Substitutions in a nanobody modelled against the endonuclease YncB

The target was YncB, a thermonuclease-family endonuclease from Hyphomicrobiales. Its site consisted of helical surface and neighbouring loops.

Target sequence: MRAVNHSFSNLTFVGTALAIITLTTPAITMPICTGGDRAARQVTCIVDGDTGWERGRKWRAKGVDTPEISHADCAAEKHAGIAARDRLRELMAGGYEIEWSGARGSFGRDLVTVRLADGRDAGQVLITQGLSQPWPNDGNPWC

Starting nanobody: EVQLVESGGGLVQAGGSLRLSCVASGIILSDGLLAWYRQPPGNERDWVATIVLSWIHYADSVKGRFTVSRDNAKNTLYLQMNSLEPEDTATYYCWDAVRKIWGQGTLVTVSS

Modelled complex:
């Protein structure tokens, strides 16, 4: 697999024609959703730890409930929600597929599994890290 | 038996520093969400800071003064508290969100 890099700091010439490339790689994460008209713009982005858009189609992770960011009951929930969103963005940047269940939730969102390249369910990874909980649930463990 | 044990609390003058430790026994501290909370005398438990992997978030009241860190070799979570104020007086607890366990707490008293 060929790596493509964004920066090139030094080239050291040693012997015959062998180039050594010094690489600076930034962290790669999925973008956070901004702006409206997401369907029309066909965006792929993350809203929070259980909600995103895939090429203009909004999805909801099945069977999980992440802490709220905008309507959090407490500051700890808000910051857990930010951490959950950013962790999901990092997990998905490693490769993923959206598995569309064909079912919709009570709010009309497409229920999906976010399948990681290594076969894990991203929603379940977040639960194991204390960044999400099963749906349905018994309350708000972050508060 | 799985336990979290806080230590490092005590009496300190305003402007001083303390470092709290939370040592896990019977488990290895998880890669999952860990947090520091504090309970001022006669008040409810307040969130202080959260750490998961490399992400750390602080309550506004402590940002810039407190630092969370982790030492995996010692199975320990730390809270470095600088520029302490009397309002920081509280019992400090660590929290493991994965296992839903609290430590027993360590008292910090900041005198003016």
């Amino acid at each position: 697999m060929r790596a493509v890099n964004h920066s090139f700091s030094n080239l050291t010439f040693v012997g015959t024609a062998l180039a050594i490339i010094t690489l600076t790689t930034p962290a790669i994460t999925m973008p956070i959703c901004t702006g409206g008209d997401r369907a029309a713009r066909q965006v792929t982005c993350i809203v929070d730890g259980d909600t995103g858009w895939e090429r203009g189609r909004k999805w909801r992770a099945k069977g999980v409930d992440t802490p709220e960011i905008s309507h959090a009951d407490c500051a700890a929930e808000k910051h857990a929600g930010i951490a959950a969103r950013d962790r999901l963005r990092e997990l998905m940047a490693g490769g993923y597929e959206i598995e569309w269940s064909g079912a919709r939730g009570s709010f009309g969102r497409d229920l999906v599994t976010v399948r990681l390249a290594d076969g894990r369910d991203a929603g379940q990874v977040l639960i194991t890290q204390g960044l999400s909980q099963p749906w349905p649930n018994d309350g708000n463990p972050w508060c | 038996e799985v336990q979290l044990v806080e230590s490092g609390g005590g009496l300190v003058q305003a402007g001083g520093s303390l470092r709290l430790s939370c040592v896990a026994s019977g488990i290895i501290l998880s890669d999952g969400l860990l947090a520091w909370y504090r309970q001022p005398p006669g008040n409810e438990r307040d969130w202080v800071a959260t750490i998961v992997l490399s992400w750390i978030h602080y309550a506004d009241s402590v940002k810039g003064r407190f630092t969370v860190s982790r030492d995996n070799a010692k199975n320990t979570l730390y809270l470095q508290m600088n520029s302490l104020e009397p309002e920081d007086t509280a019992t400090y607890y660590c929290w493991d969100a994965v296992r839903k366990i609290w430590g027993q707490g360590t008292l910090v008293t900041v005198s003016s």

On the target, the site included helical residues from Ala75 to Glu90 and Ile127 to Gln129, and loop residues from Gly130 to Cys143. Nanobody numbering is sequential, following no antibody scheme. All structures and binding changes were computed, and none was measured. Each mutant was compared with its parent, the best design up to that point.

1. Leu33Trp, in the nanobody's CDR1, was predicted to be severely damaging. Leucine had packed on target Ala80 and made a backbone-to-backbone hydrogen bond with Gln129. The mutant could not be placed confidently, so overcrowding by the large indole ring was only a possible explanation.

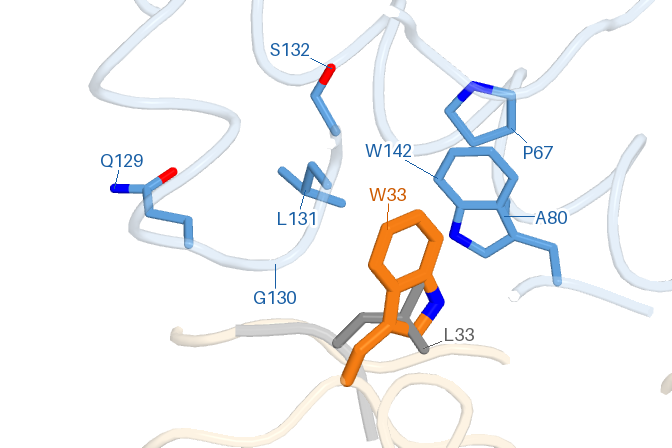
Leu33Trp near Ala80, Gln129 and Trp142, with the old side chain gray, the new one orange and target residues blue. In every panel, a dashed line is a polar contact in that particular model; the description keeps to bonds found in a majority of the models.

2. Gly32Ser, also in CDR1, lowered predicted affinity. Glycine had only grazed target Gln129, and the serine mutant gave no reliable pose, leaving the cause unclear.

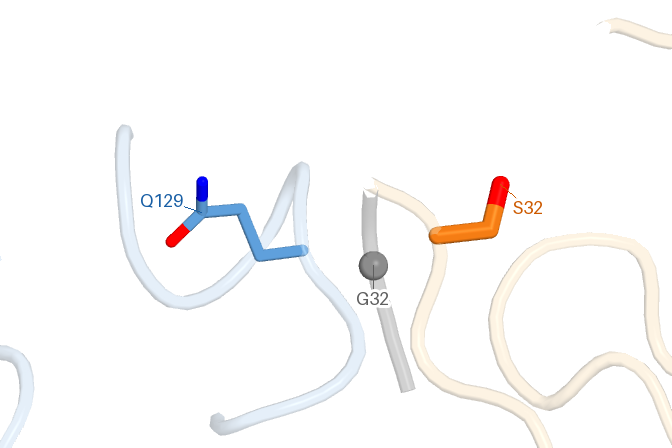
Gly32Ser laid onto the earlier design's pose, beside target Gln129.

3. Trp55Tyr, in CDR2, was predicted to improve binding. Tryptophan had rested on target Asp86, Arg87 and Glu90. Tyrosine still packed on the first two and added hydrogen bonds to the Asp86 backbone and to Glu90. A ring bearing a hydroxyl probably suited this charged stretch of helix. This mutant became the parent.

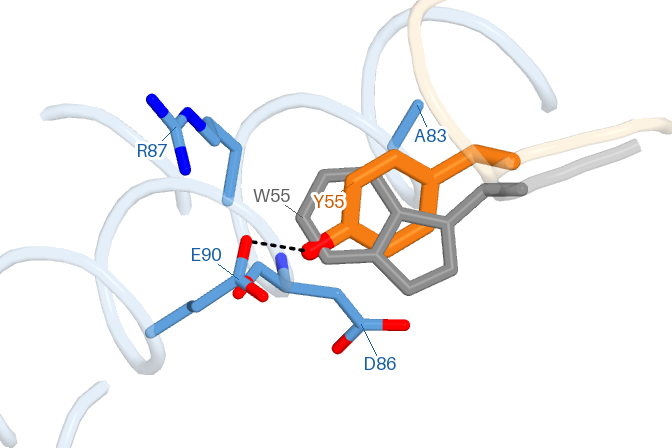
Trp55Tyr with target Ala83, Asp86, Arg87 and Glu90.

4. With Leu53Asp, in CDR2, the modelled interaction got weaker. Packing on target Arg87 gave way to a salt bridge with it, while nanobody Tyr55 lost its hydrogen bond to Glu90. An exposed ion pair competes with water and may not have repaid those losses.

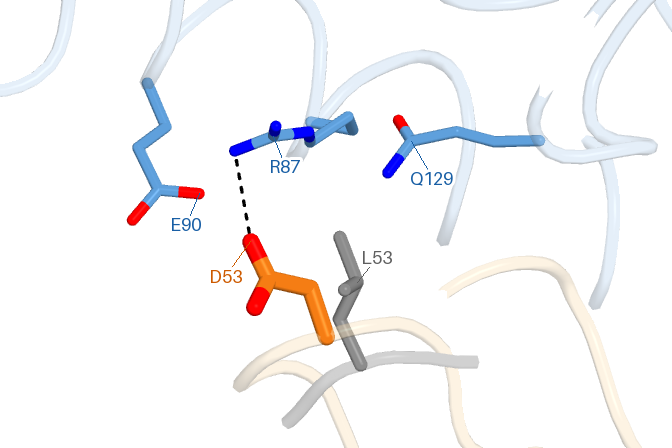
Leu53Asp with target Arg87, Glu90 and Gln129.

5. Val98Thr, in CDR3, was predicted to impair binding greatly. Valine had packed on target Gln129, whereas the mutant had no trustworthy pose. Threonine has nearly the same shape but trades a methyl for a hydroxyl, suggesting that nonpolar surface mattered here.

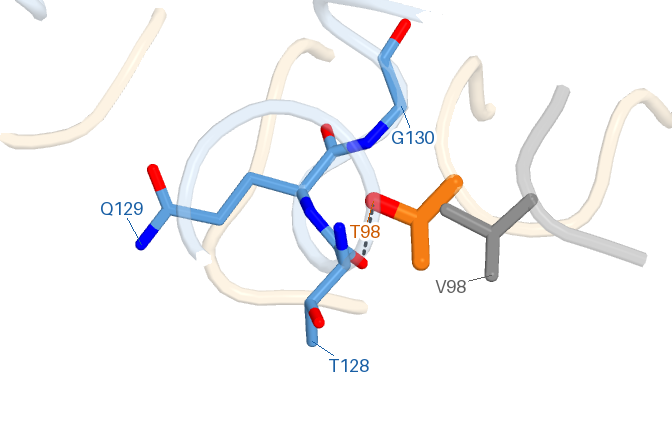
Val98Thr with target Thr128, Gln129 and Gly130.

6. His57Phe/Lys100Arg, in CDR2 and CDR3, was expected to be a much stronger binder. Phenylalanine kept histidine's packing on target His79 and added Ala83. Lysine had just brushed target Pro141; arginine, whose guanidinium offers several donors, packed on it and hydrogen-bonded to Gln133 and the Asp138 backbone. Nanobody Leu53 also reached Gln129 and Trp95 bonded to the Pro141 backbone, although Tyr55 lost its Asp86 bond. Neither substitution could be credited alone, and both passed into the new parent.

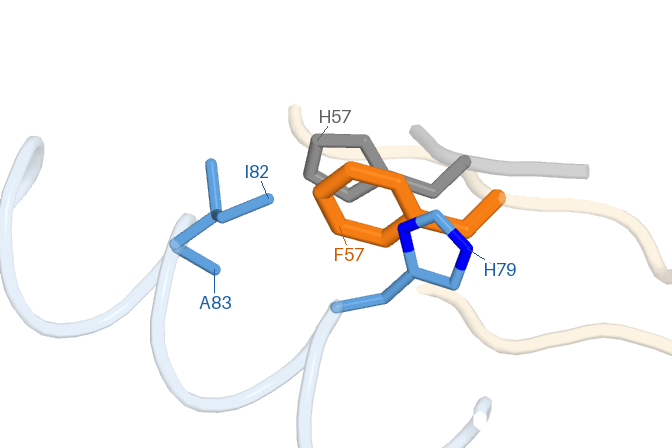
His57Phe with target His79, Ile82 and Ala83.

7. Ser54Arg, in CDR2, was predicted to be tolerated, with little change in binding. Serine had no lasting target contact, and arginine formed a salt bridge with Glu90. The cost of ordering and desolvating a long side chain may have cancelled the gain. The parent was kept.

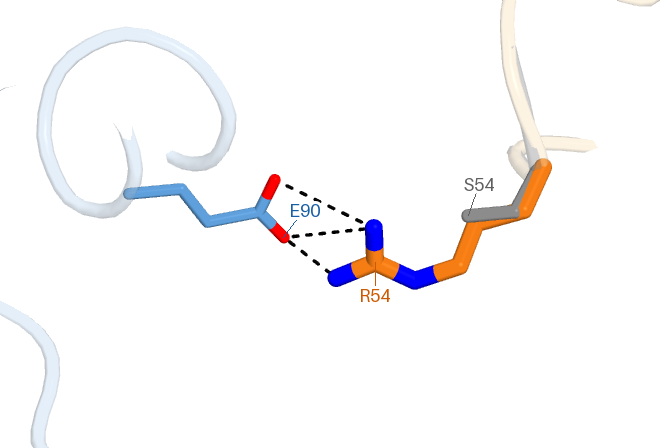
Ser54Arg with target Glu90.

8. Predicted affinity was far lower for Gly32Ala/Val52Ala. Ala32 lost glycine's faint contact with target Gln129. In CDR2, Val52 had packed on target Leu131, but the shorter alanine only skimmed it and Ala83. Nanobody Leu33 picked up Ala80 but lost Gly130 and its Gln129 backbone bond, and framework Tyr37 lost its bond to the Trp142 backbone. Thinner hydrophobic packing was a plausible cause, though neither substitution was isolated.

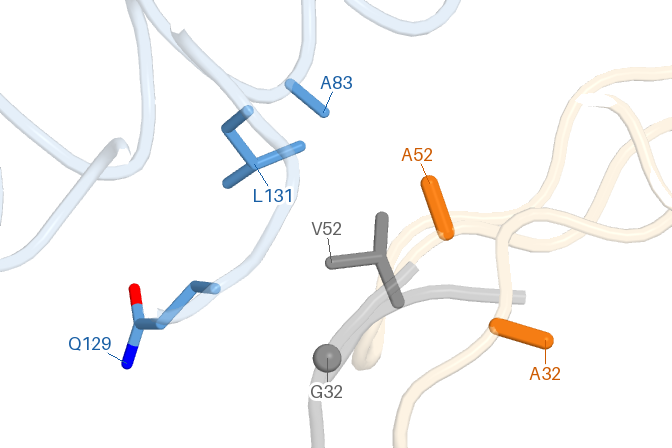
Gly32Ala/Val52Ala with target Ala83, Gln129 and Leu131.

9. Ala97Gly/Val98Ala, in CDR3, was predicted to be highly damaging. Ala97 had lightly touched target Gly130 and Pro141, and glycine kept only the former. Ala98 still packed on Gln129, but with less side chain. Nanobody Trp95 and Arg100 lost their bonds to the target backbone, so trimming the loop may have loosened it.

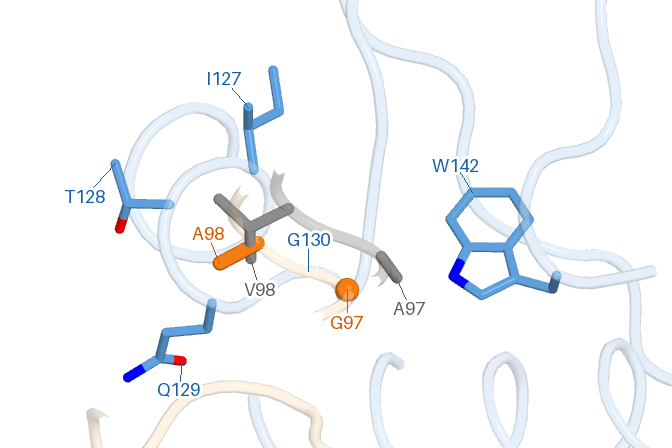
Ala97Gly/Val98Ala with target Thr128, Gln129, Gly130 and Trp142.

10. Val98Ala alone also made the modelled interaction much weaker. Packing on target Gln129 was replaced by a glancing contact with Pro141. Nanobody Leu33 gained Ala80, but Trp47 lost Ala76, Phe57 lost Ala83 and Arg100 lost its Asp138 backbone bond. Together with the threonine result, this suggested that valine's bulk and nonpolar character both counted.

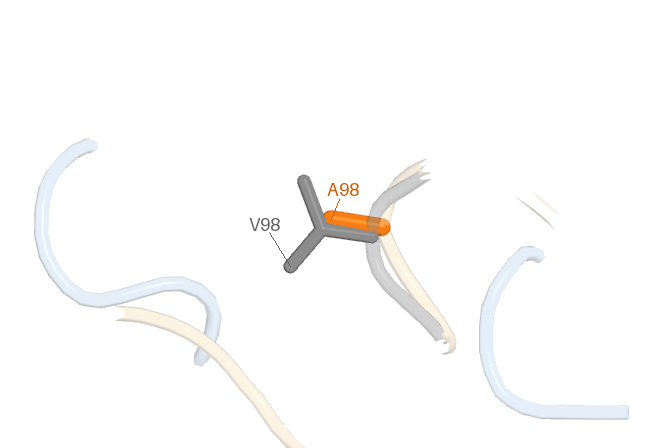
Val98Ala, with the old binder laid onto the new pose and no target residue close enough to draw.

11. Leu33Phe/Phe57Trp was expected to be a weaker binder. Phe33 kept target Gly130 and added Ala80 and Trp142, while Trp57 added Ala80 to His79 and Ala83. Nanobody Tyr37 gained packing and a backbone bond at Cys143, and Arg100 formed a salt bridge with Asp138. However, position 33 lost its Gln129 backbone bond and Val98 stopped packing there. Losing Gln129 may have outweighed the additions, but either substitution could have been responsible.

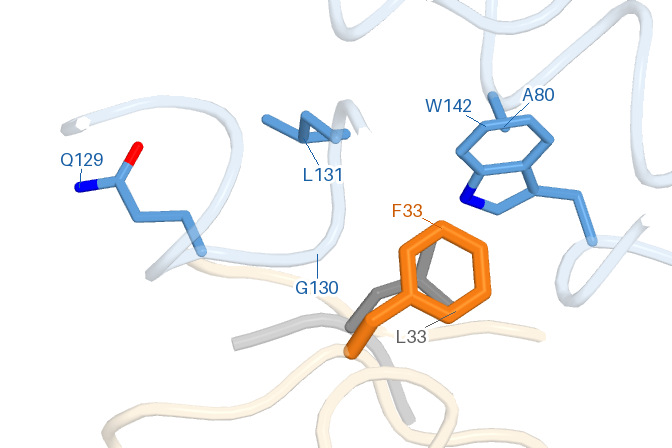
Leu33Phe with target Ala80, Gln129, Gly130 and Trp142.

12. Gly32Thr/Phe57Gln sharply lowered predicted affinity. Thr32 packed on target Gln129, which glycine had only grazed, but Gln57 gave up His79 and Ala83 for a marginal contact with Ile82. Nanobody Trp95 gained packing on Trp142 and lost its Pro141 backbone bond. Removing a flat ring from the helix was a likely cost, although threonine's share was unknown.

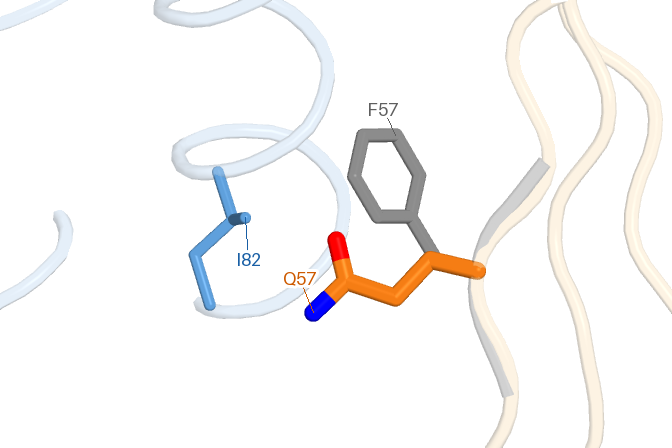
Phe57Gln near target Ile82, with the old binder laid onto the new pose.

13. Ala97Gly alone left predicted affinity essentially unchanged, and the parent stayed. Glycine kept the light contact with target Gly130 but not Pro141. Nanobody Phe57 gained Ile82 and Trp95 gained Trp142, while Trp95 and Arg100 lost the same backbone bonds as in mutant 9. Those bonds therefore seemed dispensable here, pointing to Val98Ala as the main problem in that pair.

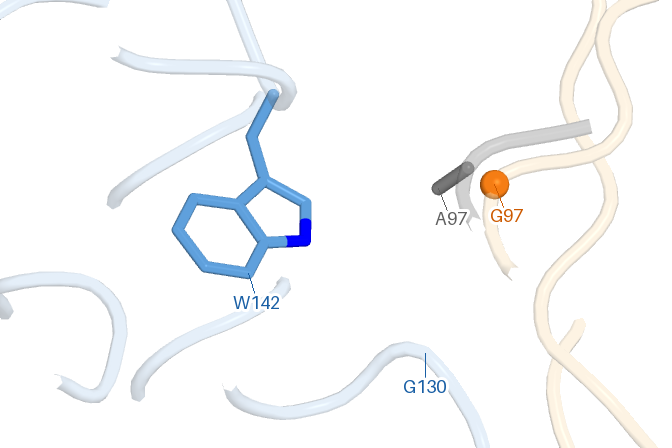
Ala97Gly with target Gly130 and Trp142.

14. Leu33Ser was predicted to impair binding severely. Serine still packed on target Gly130, but the Gln129 backbone bond disappeared, as did nanobody Val98's packing on Gln129. A small polar side chain perhaps could not brace the main chain in its bonding position.

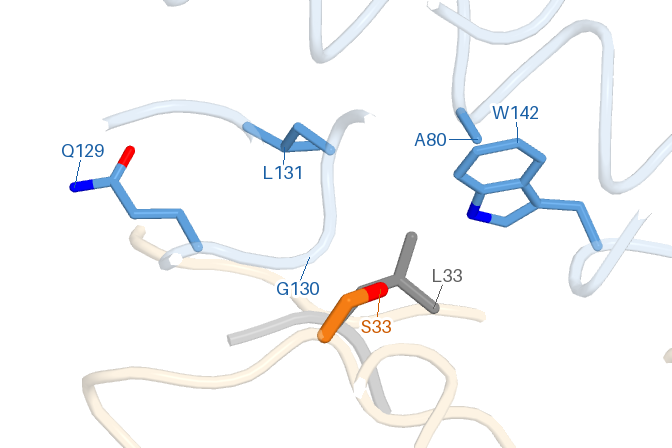
Leu33Ser with target Ala80, Gln129, Gly130 and Trp142.

15. Leu33Tyr was predicted to be advantageous. Tyrosine preserved leucine's backbone bond with target Gln129 and its packing on Gly130, and also reached Trp142. A single ring apparently filled this space well. Phenylalanine had reached Trp142 too but lost the bond, a comparison clouded by its accompanying substitution. This mutant became the parent.

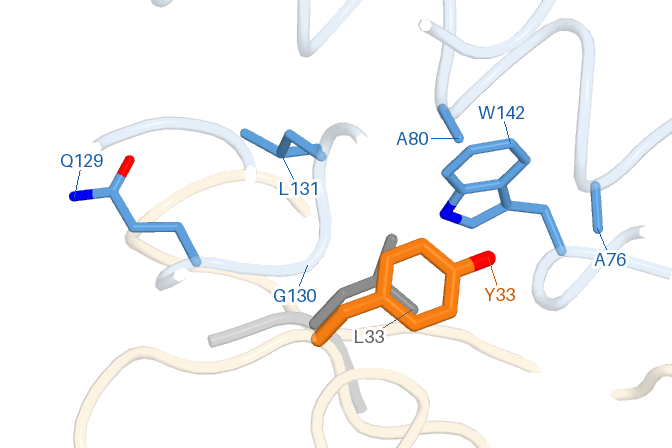
Leu33Tyr with target Ala80, Gln129, Gly130 and Trp142.

16. Tyr33Glu was expected to be a far weaker binder. Glutamate lost target Gln129, Gly130 and Trp142, packing instead on Ala76 as the pose shifted. Nanobody Thr50 gained packing and a hydrogen bond at His79, and Val52 gained Ala83, but Trp47 left Ala75 and Ala76 and Trp95 lost its Pro141 bond. A carboxylate probably fitted poorly in this largely nonpolar spot.

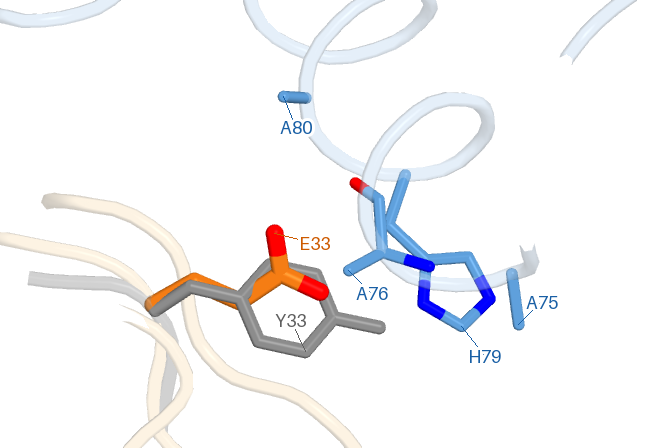
Tyr33Glu near target Ala75, Ala76, His79 and Ala80, with the old binder laid onto the new pose.

17. The modelled interaction got much weaker with Tyr55Glu/Arg100Asn. In the parent, Tyr55 had packed on target Ala83, Asp86 and Arg87 and bonded to Glu90 and the Arg87 backbone, while Arg100 had engaged Gln133, Asp138 and Pro141. No dependable pose emerged. Glutamate may have been repelled by Asp86 and Glu90, and asparagine may have been too short, but their effects could not be separated.

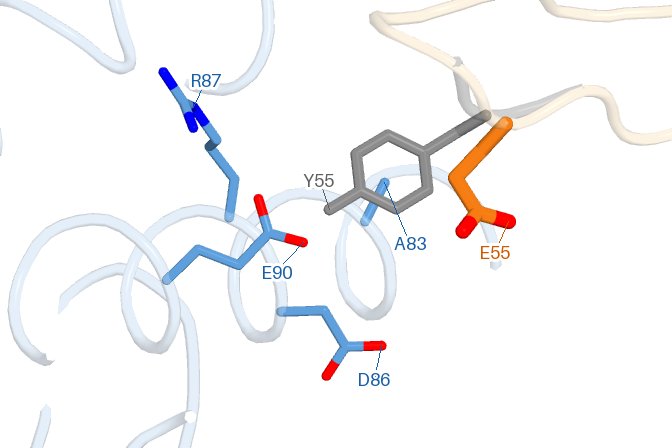
Tyr55Glu with target Ala83, Asp86, Arg87 and Glu90.

18. Gly32Glu was predicted to be tolerated, leaving binding about the same, and was not carried forward. Glutamate packed on target Gln129, where glycine had made only slight contact. Room for so large a side chain argued against simple crowding as the explanation for Gly32Ser.

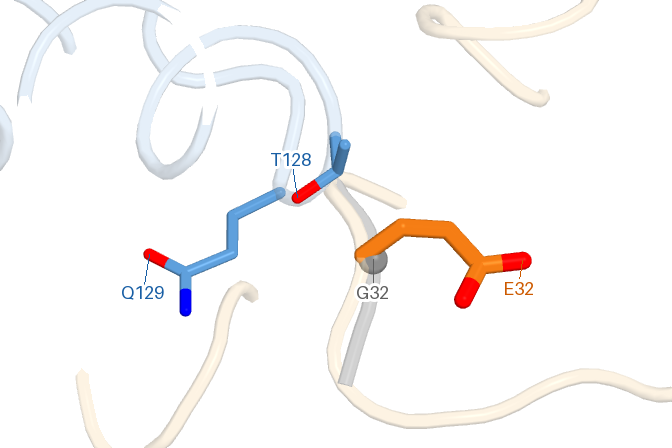
Gly32Glu with target Thr128 and Gln129.

The best design overall was mutant 15, carrying Leu33Tyr/Trp55Tyr/His57Phe/Lys100Arg. Its interface was modelled with confidence, and its predicted affinity was far higher than that of the starting nanobody.

Final sequence: EVQLVESGGGLVQAGGSLRLSCVASGIILSDGYLAWYRQPPGNERDWVATIVLSYIFYADSVKGRFTVSRDNAKNTLYLQMNSLEPEDTATYYCWDAVRRIWGQGTLVTVSS

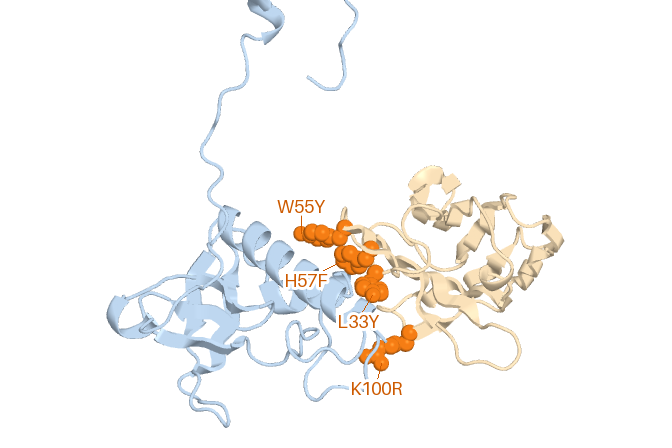
The whole final complex, with the target pale blue, the binder pale orange and side chains differing from the start as orange spheres.

Along the target's helix from Ala75 to Glu90, the predictions favored aromatic and nonpolar cover: nanobody Trp47 on Ala75, Ala76 and His79, Phe57 on His79 and Ala83, Leu53 on Arg87, and Tyr55 combining packing with a hydrogen bond to Glu90. Around target Gln129 to Leu131, they favored tyrosine at nanobody position 33, with its backbone bond intact and its ring on Trp142, supported by Val98 and probably Val52. At the loop containing Asp138 and Pro141, the favored design used Trp95 and the long, donor-rich Arg100, though arginine's gain was only seen together with Phe57.

Nanobody positions 54 and 97 accepted the substitutions tried, position 32 responded inconsistently, and new salt bridges from positions 53 and 54 brought no predicted benefit. The predictions argued against tryptophan, serine or glutamate at 33, aspartate at 53, and a smaller or more polar replacement for Val98.